Biochemist: The target is the ribbon-helix-helix domain antitoxin of a toxin-antitoxin system from the Terrabacteria group.

Target sequence: MTDYKETKEMTIESFQDFTEEGFTTSQALAAALEDCAVFMKKSETNFAGATIALSLIGLDNGLFPDYLEYLLKKVEKLSLSDDIKKDMDKVNTMLTAGDFSVEEDPKYLERVKLIFDE

Starting minibinder: MPLSLREEFRRLKALAEEALRYLRRLIRENGGKEIAAEEKLKEFYRENAGRFGIEPSEDSDAYRVVKIRVMLRLRQ

Here is the predicted structure of the unmutated complex.
């Protein structure tokens, strides 16, 4: 199992942990992001894997929070392997289709920026 | 040998579970009244993180993971 694939699986597991505790999709996405920050900061592969996994989960549920847009823009600036590029294409296709609600929380977005601005 | 990411994450989840059980017990023993939960969590983290191979620094991302898992679930 590649580091990218393992990171995606760990992120999905984190999201599932929170939904099993009764959190909404919106709450579980944010909680999973903060859970995964510990490994997202270790490498660009981990950062991409977690960000893409959360984005796909949100889009599959018709939801795309502003902080994921911020994080995806950072992924787009990375030099990515072919498997990561393929998943980014899937995310961008879903974003172009537009079948989702945008969630805006400027206060939480600022917290996310503080977590990852080092 | 450095720990795998999955093992490191598993250890963080285990520490959070122990911390949550500890804080729930403290609240119950204090008649359900609000205690200084975050301060008690910091104390627990400092004293116990090492048992899980986790850095005991409260300024770490590891502490953020533990805090999120404990404090959000403590309200439930």
């Amino acid at each position: 199992m590649t580091d990218y694939k393992e990171t995606k699986e760990m992120t999905i597991e984190s999201f599932q942990d929170f939904t099993e505790e009764g959190f909404t999709t919106s709450q579980a996405l944010a909680a999973a992001l903060e859970d995964c920050a510990v490994f997202m900061k270790k490498s660009e592969t981990n950062f991409a894997g977690a960000t893409i996994a959360l984005s796909l989960i949100g889009l599959d549920n018709g939801l795309f929070p502003d902080y994921l847009e911020y994080l995806l823009k950072k992924v787009e600036k990375l030099s990515l392997s072919d498997d990561i590029k393929k998943d980014m294409d899937k995310v961008n296709t879903m974003l172009t289709a537009g079948d989702f609600s945008v969630e805006e929380d400027p206060k939480y977005l600022e917290r996310v920026k503080l977590i990852f601005d080092e | 040998m450095p720990l795998s990411l999955r093992e490191e994450f598993r250890r963080l989840k285990a520490l959070a579970e122990e911390a949550l059980r500890y804080l729930r017990r403290l609240i119950r023993e204090n008649g359900g009244k609000e205690i200084a939960a975050e301060e008690k969590l910091k104390e627990f983290y400092r004293e116990n993180a090492g048992r899980f191979g986790i850095e005991p620094s409260e300024d770490s991302d590891a502490y953020r993971v533990v805090k999120i898992r404990v404090m959000l679930r403590l309200r439930q």

All structures and binding outcomes here are predictions, with no experimental measurements behind them.

The first trial is L72→F, in the binder's third helix, where leucine rests against target F23. Is it likely to hurt the interaction?

Structural biologist: No, predicted binding stays about the same. Phenylalanine also meets target F23, so the ring apparently adds little. The starting design remains the parent sequence, on which the next substitution is made.

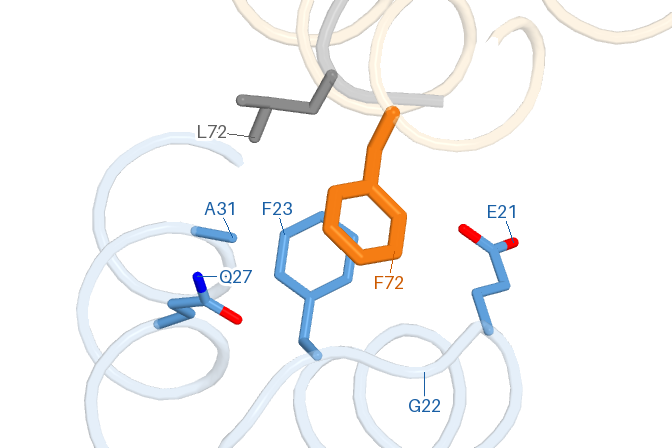
L72→F near target F23 and A31, with the old side chain gray, the new one orange and target residues blue. Throughout, dashed lines are the polar contacts of just the one model drawn; some don't hold up in repeat predictions, and the text doesn't count them.

Biochemist: Binder F9, in the first helix, touches target M10, S14, D35 and F39. What's the verdict on F9→V?

Structural biologist: Unfavorable: weaker predicted binding. No reliable bound arrangement emerges, so I can only infer that valine is too short to span the surface the ring covered. F9 stays.

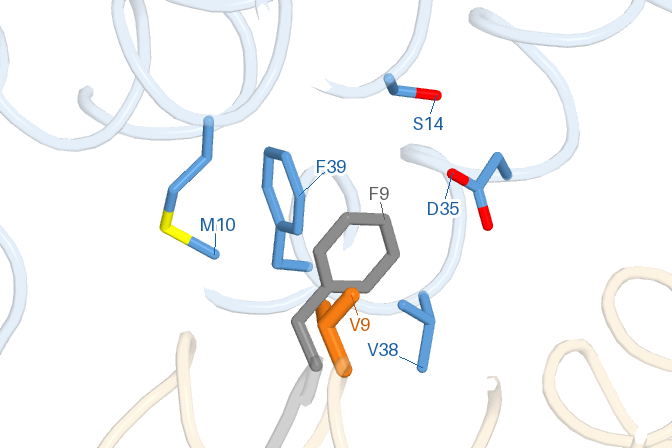
F9→V beside target M10, S14, D35 and F39.

Biochemist: Binder L5 lies against target M10, F39 and K42, and binder L12 against target V38. How does L5→M + L12→A compare with the parent sequence?

Structural biologist: It is predicted to bind far more tightly and becomes the parent sequence. M5 keeps target M10 and F39, while A12 has no lasting contact. Target K42 trades its salt bridge with binder E8 for one with binder D61, and binder L72 reaches target A31. The binder may settle differently, but neither substitution can be credited alone.

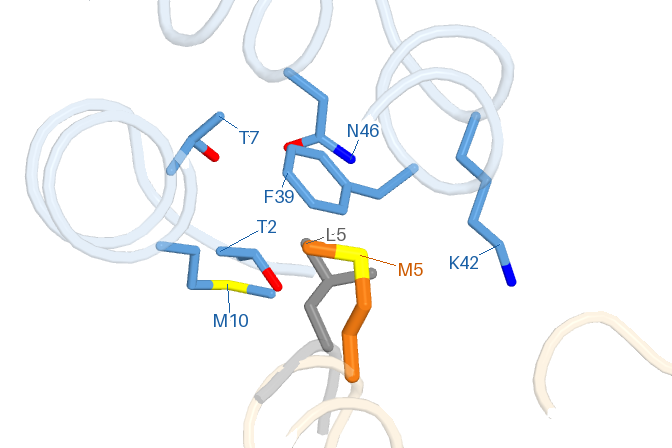
L5→M among target M10, F39, K42 and N46.

Biochemist: Binder R6 touches target E6 and M10 and forms salt bridges with E9 and E13. Binder D61 touches target V38 and pairs with K42. Is R6→A + D61→F a poorer binder?

Structural biologist: Yes, far poorer in the predictions. A6 still touches target E6 and M10, and F61 lies against target V38 and F39, but the salt bridges at both positions disappear. Added hydrophobic contact probably cannot replace them.

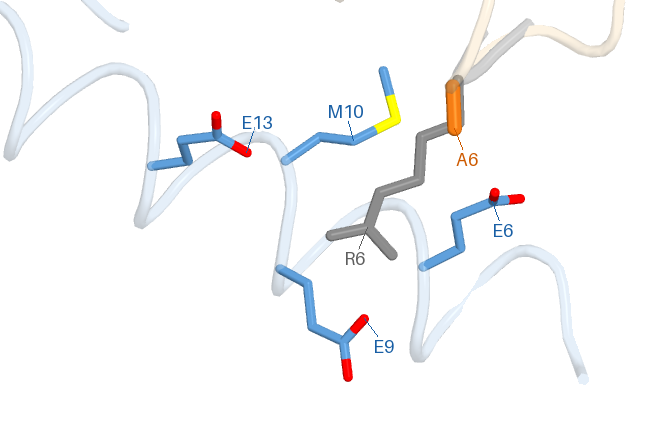
R6→A beside target E6, E9, M10 and E13.

Biochemist: Next is R6→K + I68→L + L72→G. In the parent sequence, R6 pairs with target E9 and E13, I68 touches target E34, and L72 touches target A31. Does this hurt binding?

Structural biologist: Yes, modelled binding suffers badly. K6 pairs with target E6 instead. L68 spreads across target F18, A31, E34 and D35, but G72 only grazes target F23. Glycine removes a side chain and tends to destabilize helices, so it may share the blame with the lost arginine.

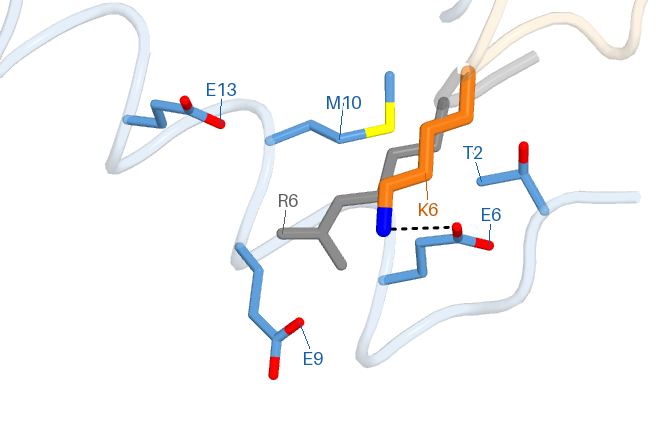
R6→K near target E6, E9, M10 and E13.

Biochemist: Binder M5 touches target M10 and F39, binder K13 pairs with target D17, and binder L72 sits on target A31. Would M5→L + K13→R + L72→R be a step backward?

Structural biologist: Yes, predicted binding worsens sharply. L5 leaves target M10 and touches T2, F39 and K42. R13 pairs with target E13 and D17, and R72 with target E34, though it also approaches the target's positive R111. That repulsion or the altered packing could outweigh the new salt bridges.

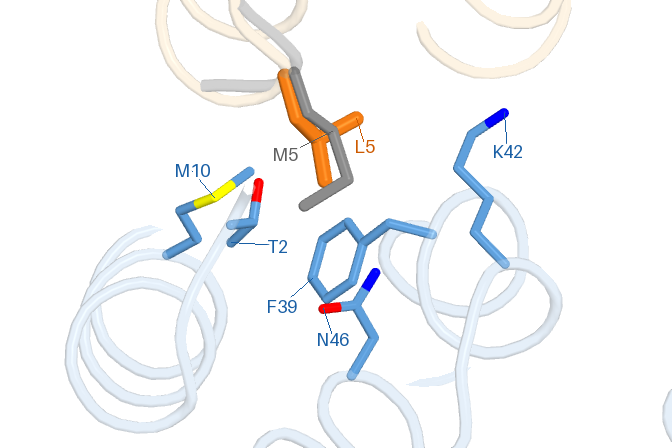
M5→L among target T2, M10, F39 and K42.

Biochemist: Binder R64, in the third helix, touches target V38 and lies near target R111. Is R64→K likely to hurt?

Structural biologist: No, it is expected to help. Lysine keeps the contact with target V38 and is no longer close to R111, which plausibly eases repulsion between positive charges. K64 joins the parent sequence.

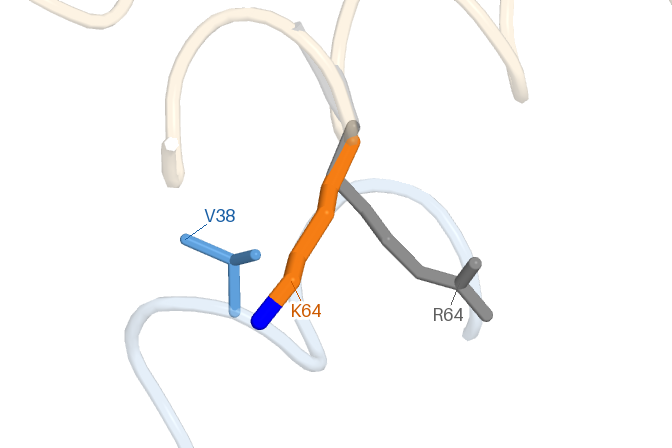
R64→K beside target V38.

Biochemist: What's the verdict on L72→V, replacing the leucine that rests on target A31?

Structural biologist: Strongly unfavorable: much weaker computed binding. Valine touches target F23 instead, and binder I68 loses target D35. Since phenylalanine is tolerated in the starting design, valine may be too short, or its branching near the backbone may suit the helix poorly.

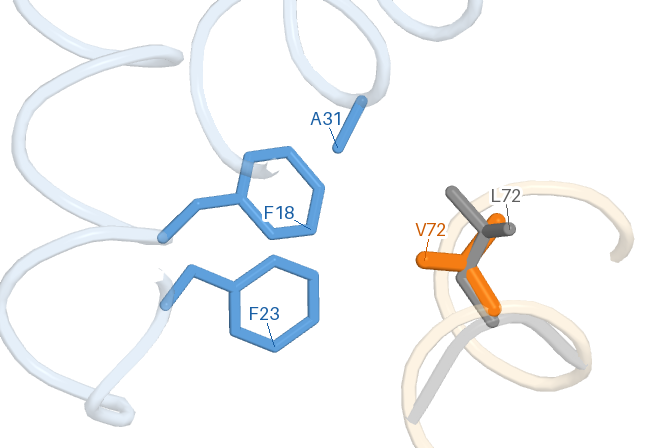
L72→V near target F18, F23 and A31.

Biochemist: Binder M5 now touches target M10, F39 and N46, while binder R6 pairs with target E9 and E13. How does M5→L + R6→K compare with the parent sequence?

Structural biologist: It is predicted to bind more weakly. L5 keeps target F39 but exchanges M10 and N46 for T2 and K42. K6 touches target E6 and M10 without forming salt bridges. Either change could matter, and keeping a charge evidently need not keep its partners.

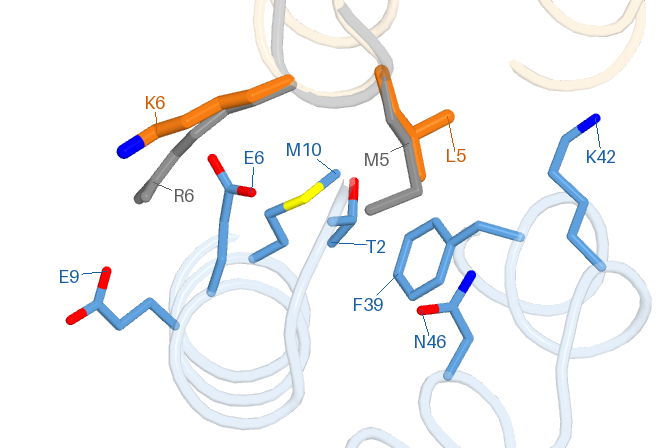
M5→L + R6→K with target E6, E9, M10, F39 and K42.

Biochemist: Take M5→K + D61→E + I68→M. On the target, the methionine touches M10, F39 and N46, the aspartate V38 and K42, and the isoleucine E34 and D35. Is this a poorer binder?

Structural biologist: Yes, much poorer as modelled. K5 pairs with target E6 and hydrogen bonds to T7 and N46, and M68 adds target F18, but E61 loses the salt bridge to target K42. That loss, or the cost of placing a charge against the target's hydrophobic M10 and F39, may dominate.

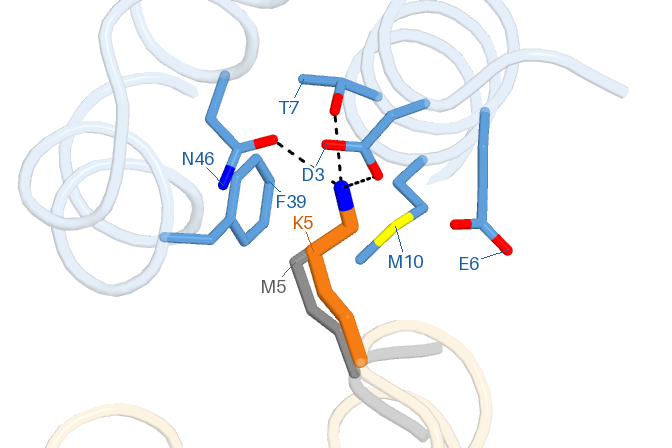
M5→K among target E6, T7, M10, F39 and N46.

Biochemist: Does D61→H alone hurt binding? That aspartate lies against target V38 and pairs with K42.

Structural biologist: Yes, the predicted loss is large. Histidine keeps target V38 but, being mostly neutral, forms no salt bridge with K42. New charge pairs from binder R6 and K13 do not compensate, suggesting that the aspartate's pairing is particularly valuable.

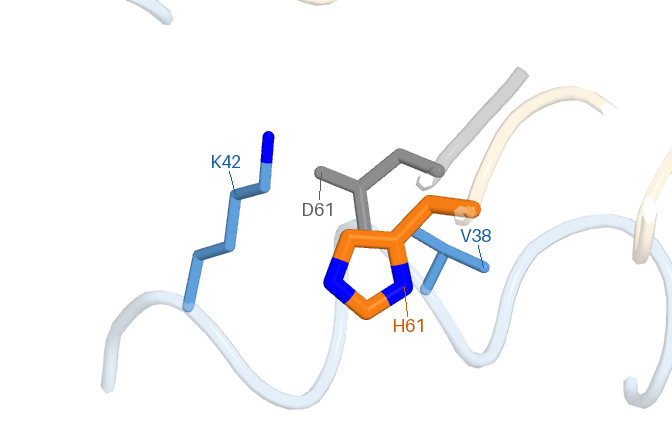
D61→H beside target V38 and K42.

Biochemist: Binder M5 touches target M10, F39 and N46, binder S60 sits in a loop without a stable target contact, and binder L72 meets target A31. Would M5→L + S60→E + L72→R be a step backward?

Structural biologist: Yes, computed binding falls steeply. L5 again loses target M10 and N46, and E60 finds no partner. R72 touches target F23 and A31 and pairs with E34. Positions 5 and 72 are the likelier culprits, though their effects cannot be separated.

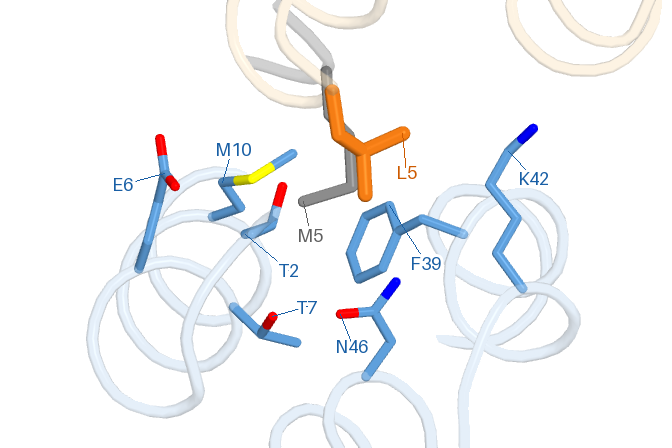
M5→L near target T2, M10, F39, K42 and N46.

Biochemist: Binder R10, in the first helix, has no consistent contact with the target. Is R10→E likely to hurt?

Structural biologist: No, the predicted interaction is about the same. E10 comes near the like-charged target E13, while binder R6 gains a salt bridge to target E6. These effects may cancel, or both may be small. The parent sequence keeps R10.

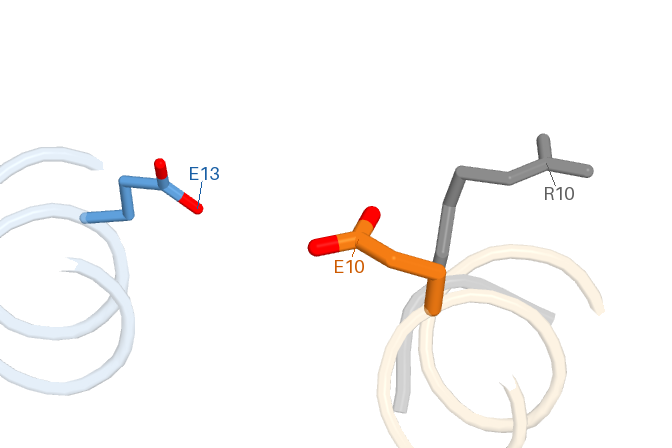
R10→E beside target E13.

Biochemist: What's the verdict on K13→F, where the lysine pairs with target D17?

Structural biologist: Very unfavorable: far weaker predicted binding. The binder's placement is too uncertain to describe new contacts. Phenylalanine cannot form a salt bridge, and its nonpolar ring presumably suits this acidic patch poorly.

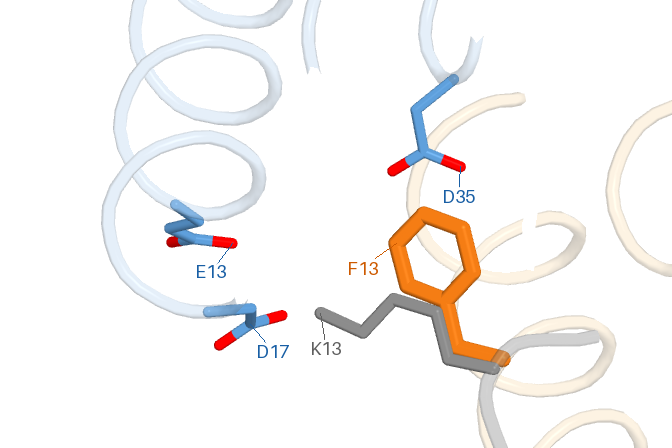
K13→F near target E13, D17 and D35.

Biochemist: Binder F9 currently touches target M10, D35 and F39. How does F9→L compare with the parent sequence?

Structural biologist: It is expected to bind more weakly. Leucine retains only target F39. Together with the valine result, this suggests that hydrophobicity is insufficient here and that reach matters.

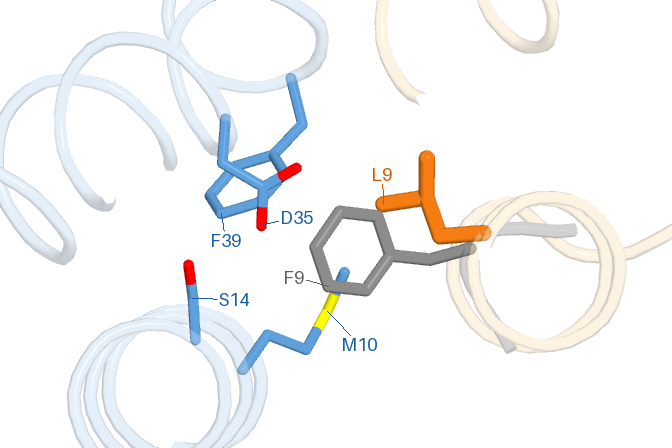
F9→L among target M10, S14, D35 and F39.

Biochemist: Binder R6 pairs with target E9 and E13, and binder R69, in the third helix, with target D17 and D35. Is R6→M + R69→H a poorer binder?

Structural biologist: Yes, by a wide predicted margin. M6 lies along target E6, E9 and M10, with a backbone hydrogen bond to E6. H69 touches target F18 and hydrogen bonds to D35. Both positions lose their salt bridges, the likely cost, even though binder R10 and K13 now pair with target E13.

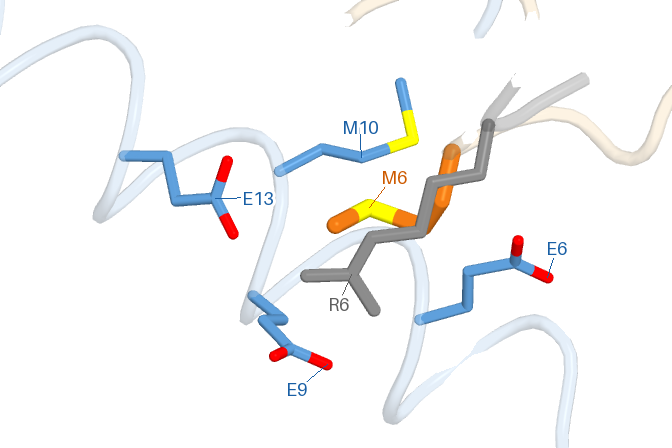
R6→M beside target E6, E9, M10 and E13.

Biochemist: Does M5→Y hurt binding, given methionine's contacts with target M10, F39 and N46?

Structural biologist: Yes, severely in the predictions. Tyrosine meets target F39 and K42 but loses M10 and N46. A rigid ring probably cannot follow this surface as flexible methionine does.

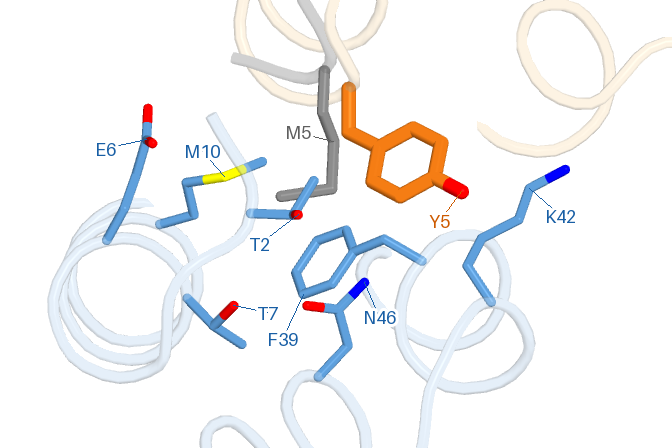
M5→Y among target M10, F39, K42 and N46.

Biochemist: Binder F9 touches target M10, D35 and F39, while binder L20 and E47, in the first and second helices, make no persistent target contact. Would F9→R + L20→F + E47→K be a step backward?

Structural biologist: No, a predicted step forward, and all three enter the parent sequence. R9 keeps target F39, forms a salt bridge with target D35 and hydrogen bonds to its backbone. F20 and K47 remain without regular target partners. Arginine's combination of reach and charge is a plausible explanation, but no variant isolates it.

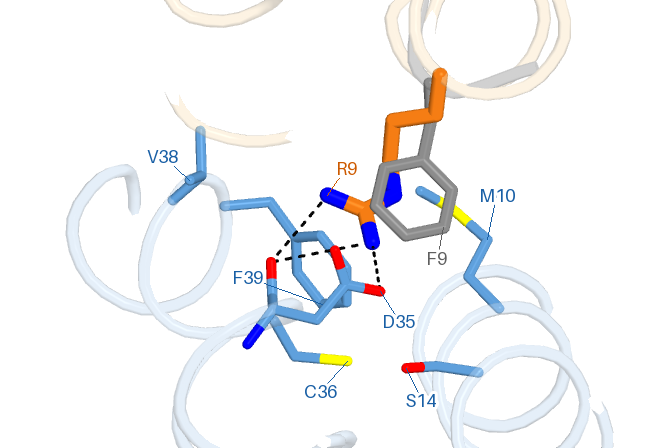
F9→R near target M10, D35, V38 and F39.

Biochemist: Which design is best overall?

Structural biologist: The one carrying L5→M + F9→R + L12→A + L20→F + E47→K + R64→K. It is predicted to bind far better than the start, with a confidently modelled interface.

Final sequence: MPLSMREERRRAKALAEEAFRYLRRLIRENGGKEIAAEEKLKEFYRKNAGRFGIEPSEDSDAYKVVKIRVMLRLRQ

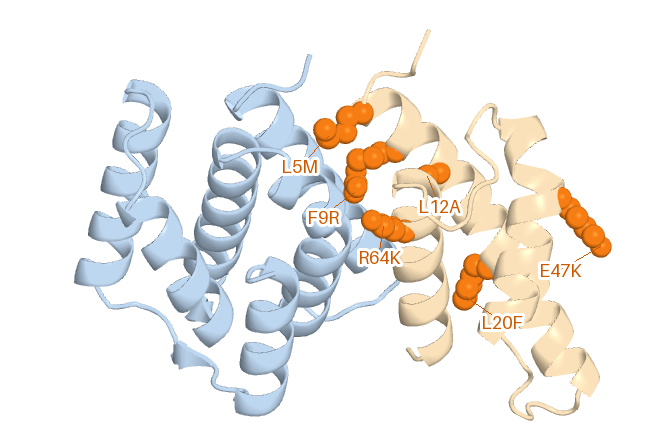
The whole final complex, with the target pale blue, the binder pale orange and side chains that differ from the start as orange spheres.

Biochemist: What does this target want from a binder?

Structural biologist: The predictions favor positive side chains on the binder's first and third helices, facing the target's acidic surface. Binder R6 pairs with target E9 and E13, R9 with target D35, K13 with target D17, and R69 with target D17 and D35. Binder R73 pairs with target E21, though no trial varies it. Charge preferences are local, however: binder position 61 favors aspartate opposite target K42, and position 64 favors lysine over an arginine that approaches target R111.

For packing, the predictions favor flexible methionine at binder position 5, against target M10 and F39, and leucine at 72, against target A31, with phenylalanine tolerated there in the starting design. Binder I68 rests on target E34 and D35. Alanine at 12 and arginine at 9 are supported only as parts of combined substitutions.

Single substitutions argue against tyrosine at binder position 5, valine or leucine at 9, phenylalanine at 13, histidine at 61 and valine at 72. Every combination replacing binder M5, R6 or R69 also fares worse. Extra contacts alone are a poor guide, since several variants gain salt bridges and still lose predicted affinity.